# Substitutions in a minibinder against an EthD domain-containing protein

The target is an EthD domain-containing protein from unclassified Candidatus Rokubacteria.

Target sequence: MIGQAVLAIWFGIDPAGLEDFDRWYARQHLPERLSVPGFLRGRRYAAVGEGPPFFTLYELDDGSVATSAAYLERLNHPTDWTRRVLPTFRHMLRNPYRRLAASPGDRWARHLATVRITPAAGHEPAVRRAHEGEALAALARQPGVVGAATYESDTGGGAVQTEERKLIGGAVQAATPFLALLELADSGGAAAVGEFWRAWGGRLAADVTVDVYRLLYGLSWLRPEA

Starting binder: MSIIEILIEILKSILSKKDKKKAKKLAKKLGKSLAKALLLLGEDYIKEMLKNFKDDGYVIFFIADDFTDEEFDIVSDAYVALREKVKKR

Modelled complex:
């Protein structure tokens, strides 16, 4: 994982719009997002098994990128193609997250687990502390985990109404307060990750949702200063 | 030296101690995958991205399904090495 923040988006697409979404994302939308200052790497995933069918991840310089003038300018001036595709999105969960901790390296694994965590009432500080150290260290030791990063929701700019927000089909909801992202050598690691989080989280988490994704493609900047 | 040449050099370095045929085959496959990637990307937005290049950055498009699991791991390691090399410039 690179950068100090991510934008994480889980969603479905109306089947009638899927072919147009597939072309639009690669040909226009992903490059357009990476043209925004502070967008470091963008990745497209498809679900393995249950969960939201699609996941997209943007690795950002830091949390200020998600509220930047350059980003908001894009969100308020969608292309004609974007205006056609966004209404076909379904059940979007969208959050900017700031990074709490990460294992070394920036390796792209074929599979990614997304671990969405809602703390039990009164346990937010304990979950945060765990995500800053102990949970990351334990996850990095799990077989098949080749990279790990932990995050807390950064919702300061998430309420801004933009032209893109108006176009998205159905409701857009915030995701959970905490997120872990795990780079997996194979898809078989998801069950072990889920068992680990439920056992480790115990009384600290009210809900833990684990979904596994397979990487389709990504676009990255490689810069001297980062 | 182009980013593609640097990446190919890194691939050869990773594999050269064990299997030069494998390194050469993977380098050709990577070249085909990158050519495919360029055809997928929108010209207008690639030009816009390149306006933020002066002489100090590179764009990588990575298509995961173009590689076997073993090839994917090697190519992924090569991109990590490339990123570290670019950071030090």
């Amino acid at each position: 994982m690179i950068g100090q923040a991510v934008l994480a988006i889980w969603f479905g697409i109306d089947p009638a719009g899927l072919e147009d979404f597939d072309r639009w994302y690669a040909r226009q939308h992903l490059p357009e997002r990476l043209s925004v200052p502070g967008f470091l790497r963008g990745r497209r995933y498809a679900a393995v098994g249950e969960g939201p069918p699609f996941f997209t991840l943007y690795e950002l310089d830091d949390g200020s990128v998600a509220t930047s003038a350059a980003y908001l300018e894009r969100l308020n001036h969608p292309t004609d193609w974007t205006r056609r595709v966004l209404p076909t999105f379904r059940h979007m969960l969208r959050n900017p997250y700031r990074r709490l901790a990460a294992s070394p390296g920036d390796r792209w694994a074929r599979h990614l687990a997304t671990v969405r965590i809602t703390p039990a009432a009164g346990h937010e500080p304990a979950v945060r502390r765990a995500h800053e150290g102990e949970a990351l260290a334990a996850l990095a030791r799990q077989p098949g985990v080749v990279g790990a990063a932990t995050y807390e929701s950064d919702t300061g700019g998430g309420a801004v109404q933009t032209e893109e927000r108006k176009l998205i089909g159905g409701a857009v909801q915030a995701a959970t307060p905490f997120l872990a992202l795990l780079e997996l050598a194979d898809s078989g690691g998801a069950a072990a990750v889920g068992e680990f989080w439920r056992a480790w989280g115990g009384r600290l988490a009210a809900d833990v949702t684990v979904d596994v994704y397979r990487l389709l493609y990504g676009l990255s900047w490689l810069r001297p200063e980062a | 030296m182009s980013i593609i040449e640097i990446l190919i050099e890194i691939l050869k370095s990773i594999l050269s101690k064990k299997d030069k045929k494998k390194a050469k085959k993977l380098a050709k496959k990577l070249g085909k995958s990158l050519a495919k990637a360029l055809l997928l990307l929108g010209e207008d937005y690639i030009k816009e991205m390149l306006k933020n290049f002066k002489d100090d950055g590179y764009v990588i498009f990575f298509i995961a399904d173009d590689f076997t699991d073993e090839e994917f791991d090697i190519v992924s390691d090569a991109y990590v090495a490339l990123r570290e090399k670019v950071k030090k410039r």

All structures and effects described here are computed predictions, and none has been confirmed by experiment.

## Mutant 1: Y to F at position 45, D to E at position 65

With these two substitutions in the binder, the complex is predicted to stay about as stable as before. Helical F45 still touches target P31 but loses tyrosine's contacts with target Q28 and E32. Loop residue E65 keeps the salt bridge to target R214 and gives up the one to R110. The lost contacts appear dispensable, and the starting design remains the current lead.

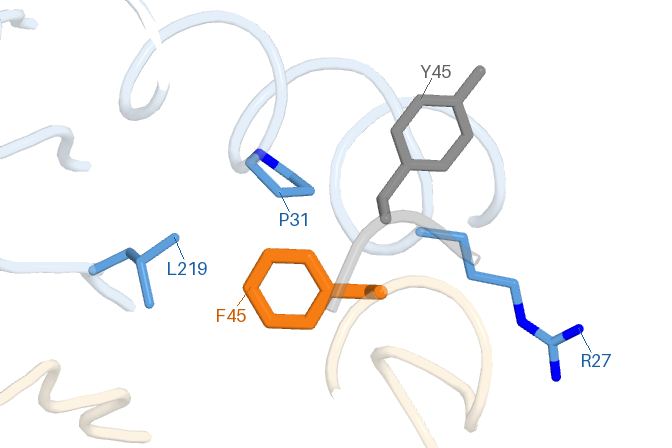
Y to F at position 45 near target R27, P31 and L219, with the old side chain gray, the new one orange and target residues blue. These views use one predicted model apiece and draw its polar contacts as dashes; the text goes by what most predictions agree on, which may be fewer bonds.

## Mutant 2: V to N at position 59, I to F at position 60, F to L at position 61

Bearing these substitutions, the binder is predicted to bind less strongly, and they are dropped. All lie in the strand that pairs with the target's backbone. F60 preserves the hydrogen bonding to target S220, but L61 no longer reaches target Y217. N59 sets a polar amide against target L219 and W221, which probably suit valine better.

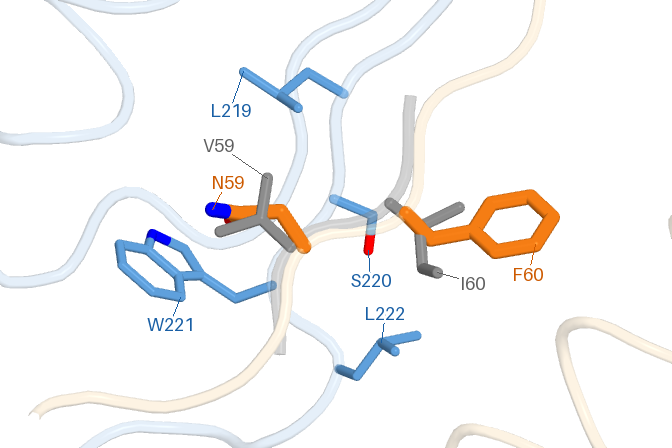
I to F at position 60 and V to N at position 59, with target L219, S220, W221 and L222.

## Mutant 3: L to I at position 40, D to P at position 65, F to L at position 72

This triple mutant should bind less avidly than the current lead, which is kept. I40, like leucine, only grazes target A26 and R27. P65 trades salt bridges with target R110 and R214 for contact with Y217. In the last helix, the smaller L72 loses target W108 and L215. Either the missing charge or the missing ring could be responsible.

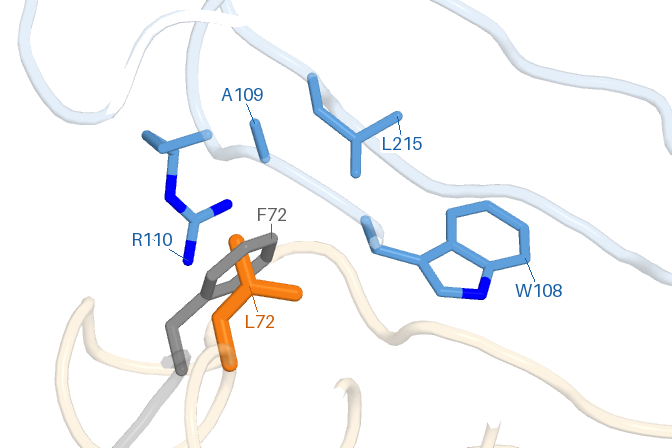
F to L at position 72, with target W108, A109, R110 and L215.

## Mutant 4: A to P at position 64, S to T at position 76

As a result of this pair, predicted affinity falls sharply, and it is discarded. No reliable bound arrangement emerges. In the current lead, loop residue A64 makes backbone hydrogen bonds with target R110 and L216, while S76 bonds to the backbone of target W108. Proline lacks an amide hydrogen and may disrupt the loop, although threonine's branching could also strain its helix.

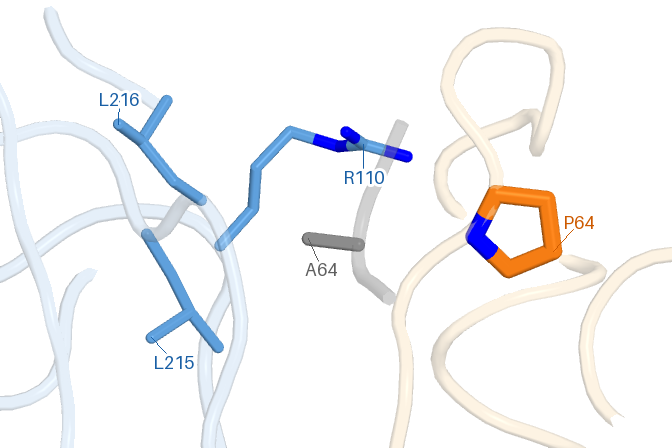
A to P at position 64, laid onto the earlier pose, with target R110, L215 and L216.

## Mutant 5: D to Q at position 69, S to A at position 76

Owing to these substitutions in the last helix, the modelled complex strengthens, and this mutant becomes the current lead. Q69 replaces a salt bridge to target R110 with a hydrogen bond and side-chain packing. A76 gives up serine's hydrogen bond and only brushes target W108. Both new residues favor helices, which may contribute.

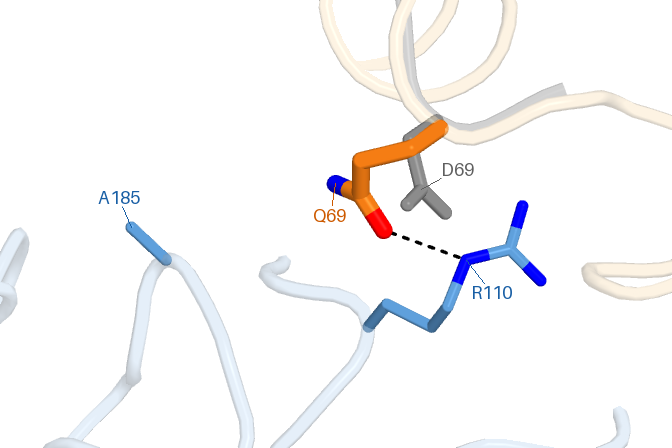
D to Q at position 69, with target R110 and A185.

## Mutant 6: I to M at position 60, A to Y at position 64

Bearing this pair, the binder is expected to bind far less strongly, and the current lead stands. The complex cannot be modelled with confidence. I60 had paired with target S220 and touched L222, while A64 had nestled against target L215. Tyrosine may be too large there, though methionine's part cannot be separated.

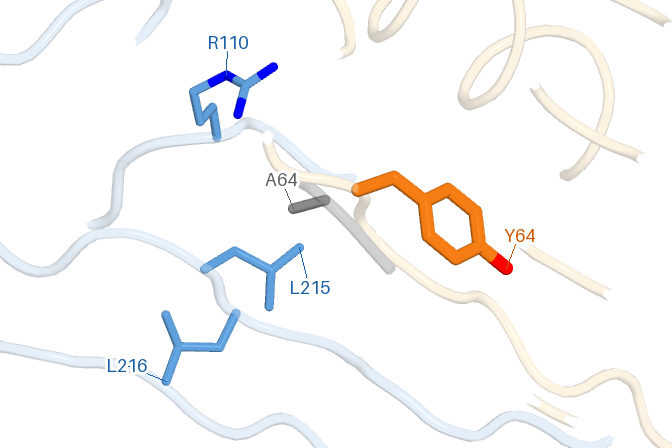
A to Y at position 64, laid onto the earlier pose, with target R110, L215 and L216.

## Mutant 7: F to Y at position 53, V to T at position 80

This mutant should bind about as avidly as the current lead and is not adopted. Helical Y53 meets target W221 and R223 just as phenylalanine does, so its hydroxyl seems to add little. T80 exchanges contact with target R107 for a hydrogen bond to D106, apparently an even trade.

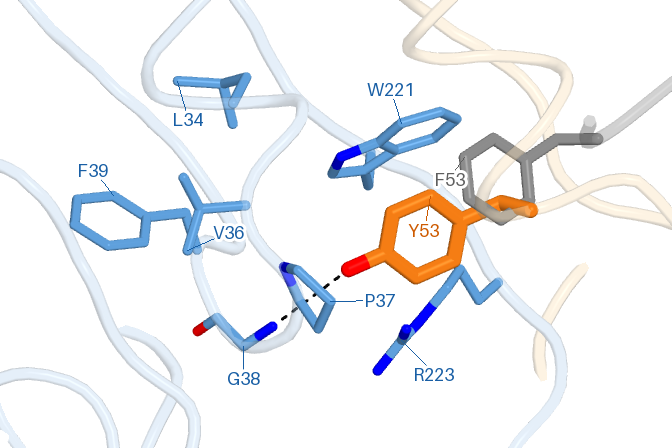
F to Y at position 53, with target L34, V36, F39, W221 and R223.

## Mutant 8: L to Y at position 50, F to Q at position 53

As a result of these substitutions, predicted affinity increases, and both are carried forward. L50 had no stable target contact, whereas Y50 reaches target W221. Q53 still touches W221 and adds hydrogen bonds to the backbone of target L34, V36 and F39. The pair plausibly divides the work, with a ring covering the tryptophan and an amide satisfying nearby backbone groups.

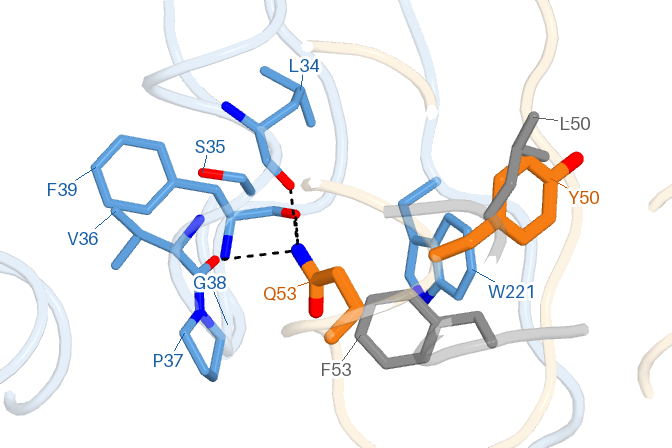
F to Q at position 53 and L to Y at position 50, with target L34, V36, F39 and W221.

## Mutant 9: D to S at position 56, V to A at position 86

Owing to these substitutions, the modelled complex weakens, and neither is kept. Loop residue 56, already peripheral, loses its faint contacts. Helical V86 rests against target L222, R223 and P224, whereas A86 only skims P224. Lost nonpolar packing is the likelier cause.

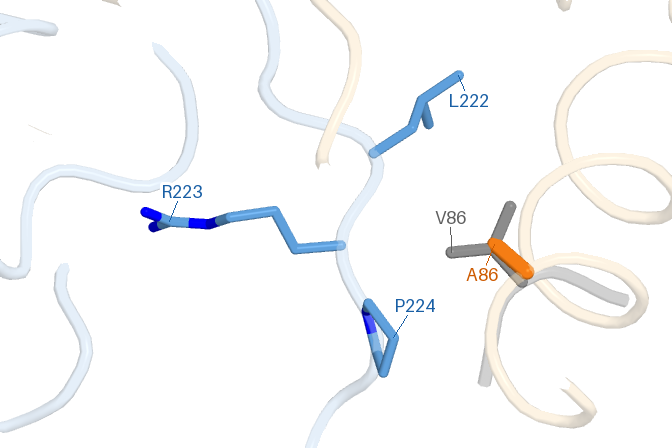
V to A at position 86, with target L222, R223 and P224.

## Mutant 10: Y to R at position 45, Y to F at position 58

Bearing these substitutions, the binder is predicted to bind less strongly, so the current lead stays. R45 still touches target Q28 and P31, but loses the hydrogen bond to Q28 and brings positive charge near target R74. F58 keeps its backbone pairing with target L222. Repulsion may contribute in this pose.

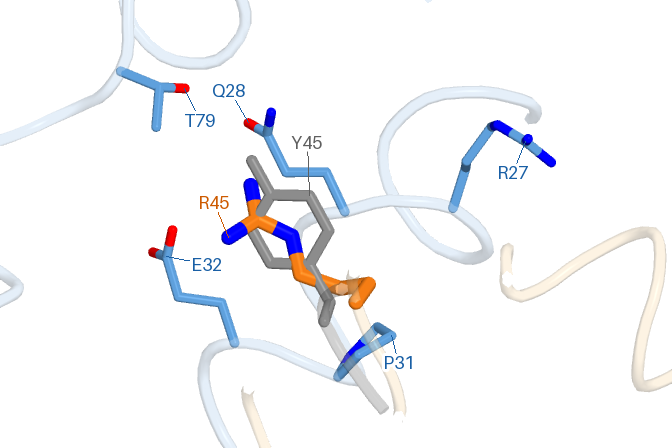
Y to R at position 45, with target R27, Q28, P31 and E32.

## Mutant 11: L to I at position 41, Y to R at position 45, V to L at position 59

This mutant should bind more avidly than the current lead, and replaces it. Helical residue 41 shifts from target P31 to L219, and L59 reaches target L219 as well as W221. R45 touches target P31 without the close approach to R74. Arginine is thus tolerated in this setting, and the gain may come from better hydrophobic coverage of L219.

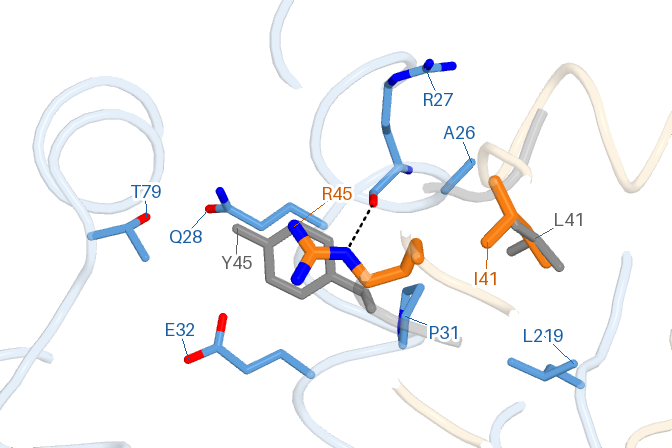
Y to R at position 45 and L to I at position 41, with target R27, Q28, P31 and L219.

## Mutant 12: Q to E at position 69, A to S at position 76

With this pair, predicted affinity roughly holds, and the current lead is retained. E69 lies against target R110 without glutamine's hydrogen bond, while S76 restores the bond to the backbone of target W108. The effects may offset each other, or both may be small.

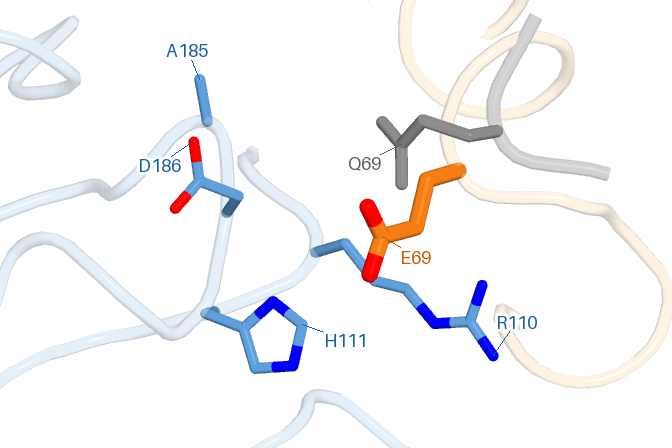
Q to E at position 69, with target R110, H111, A185 and D186.

## Mutant 13: I to D at position 41, Q to Y at position 69

Owing to these substitutions, the modelled complex weakens greatly, and they are discarded. D41 abandons target L219 and only grazes R27. Y69 touches target R110 and H111 but loses the hydrogen bond. Binder Y50 also leaves target W221, and binder R45 approaches target R74. A charge at a hydrophobic position may have unsettled this side of the interface.

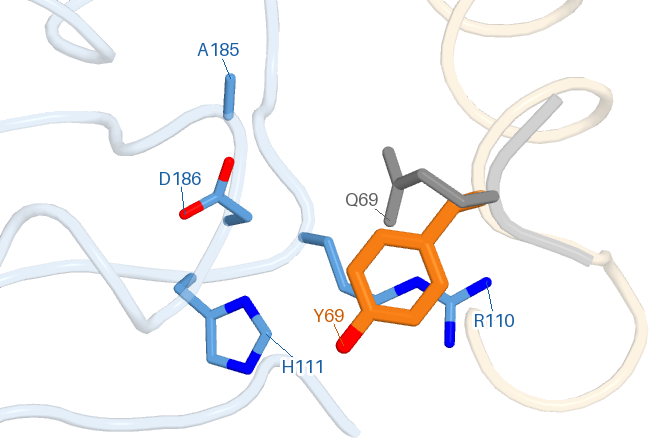
Q to Y at position 69, with target R110, H111, A185 and D186.

## Mutant 14: I to E at position 6, I to P at position 63

Bearing these substitutions, the binder is predicted to bind more strongly and becomes the current lead. Position 6, in the first helix, makes no lasting target contact with either residue. P63, like isoleucine, only brushes target L216 and Y217. Elsewhere, binder L40 settles against target A26 and R27, while I41 loses target L219. The contacts do not clearly explain the gain, though proline may stiffen the loop.

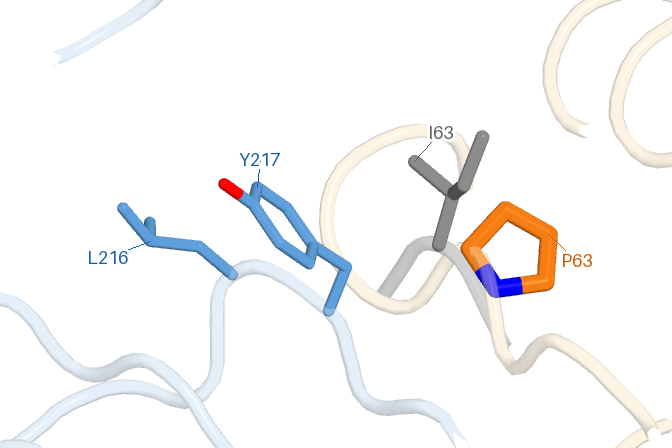
I to P at position 63, with target L216 and Y217.

## Mutant 15: M to Q at position 49, R to M at position 89

This mutant should bind less avidly than the current lead and is set aside. Helical M49 spans target P31, L34, S35 and W221, whereas Q49 retains only slight contact with S35. Terminal M89 largely loses arginine's contact with target P224. The mostly nonpolar patch around binder position 49 probably suits methionine better than an amide.

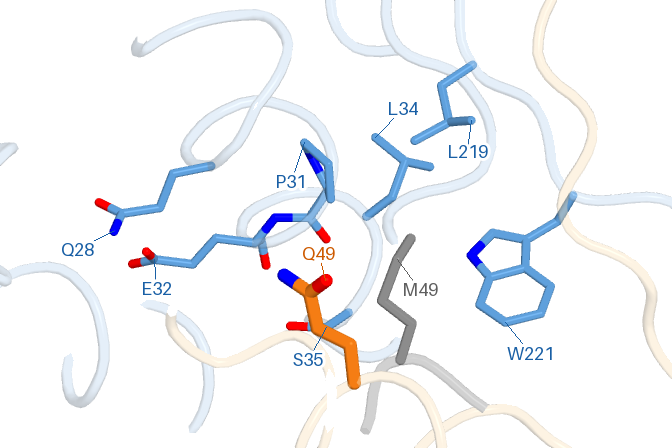
M to Q at position 49, with target P31, L34, S35 and W221.

## Mutant 16: Q to E at position 53, K to G at position 87

As a result of this pair, predicted affinity decreases, and it is not kept. E53 gains a salt bridge to target R223 but loses the hydrogen bonds to the backbone of L34 and V36, probably because a carboxylate cannot donate them. G87 keeps its backbone bond with target E225 but forfeits lysine's salt bridge and packing there.

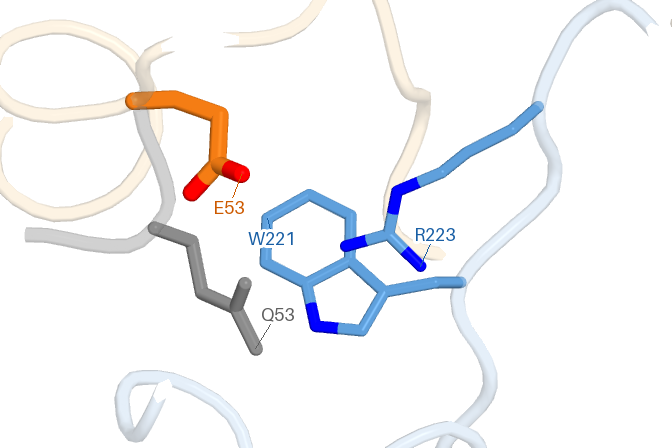
Q to E at position 53, with target W221 and R223.

## Mutant 17: E to D at position 48, A to V at position 64

Owing to these substitutions, the modelled complex weakens, and the current lead stands. The shorter D48 loses the helix's salt bridge to target R74. V64 touches target L215 and L216, but both it and binder D65 lose their backbone bonds to L216. Added bulk may push the loop out of place.

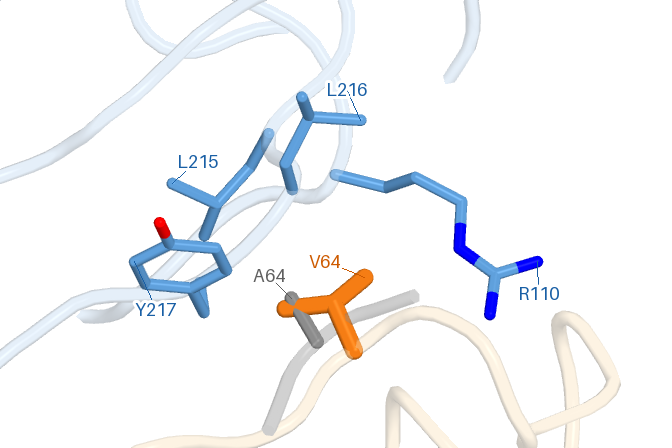
A to V at position 64, with target R110, L215, L216 and Y217.

## The final design

The best design overall is mutant 14, which also carries the substitutions of mutants 5, 8 and 11. It is predicted to bind far more strongly than the starting design, through a confidently modelled interface.

Final binder: MSIIEELIEILKSILSKKDKKKAKKLAKKLGKSLAKALLLIGEDRIKEMYKNQKDDGYLIFFPADDFTQEEFDIVADAYVALREKVKKR

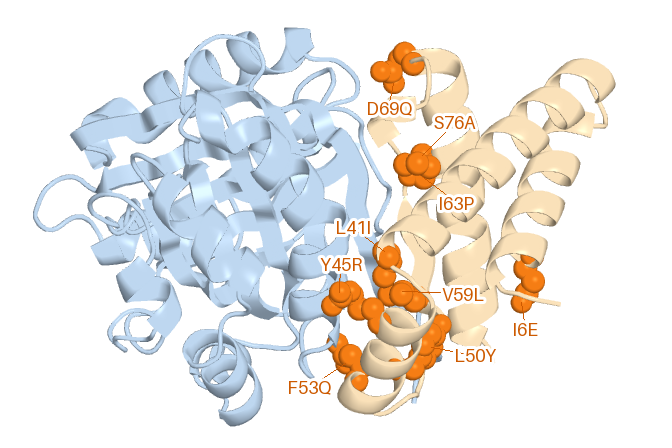
The final complex, with the target pale blue, the binder pale orange and side chains that differ from the start as orange spheres.

## What the predictions favor

Because substitutions were tested in groups, preferences at single positions are inferences. The predictions favor a binder strand and loop, positions 58 to 65, paired with the backbone of target L216 to L222. Binder L59 and F61 supply hydrophobic cover for target Y217, L219 and W221. Position 64 appears to need a small residue, since every mutant with proline, tyrosine or valine there fares worse.

On one flank, the favored binder has nonpolar I41 and M49 near target P31, aromatic Y50 against target W221, and the amide of Q53 bonding to the target backbone. On the other, it has aromatic F72 against target W108, Q69 beside target R110, and V86 against target L222. Binder E48, D65 and K87 form salt bridges with target R74, R214 and E225, respectively.

The predictions argue against bulk at binder position 64, polar or charged side chains at 41, 49 and 59, a carboxylate at 53, and smaller side chains at 61, 72 and 86.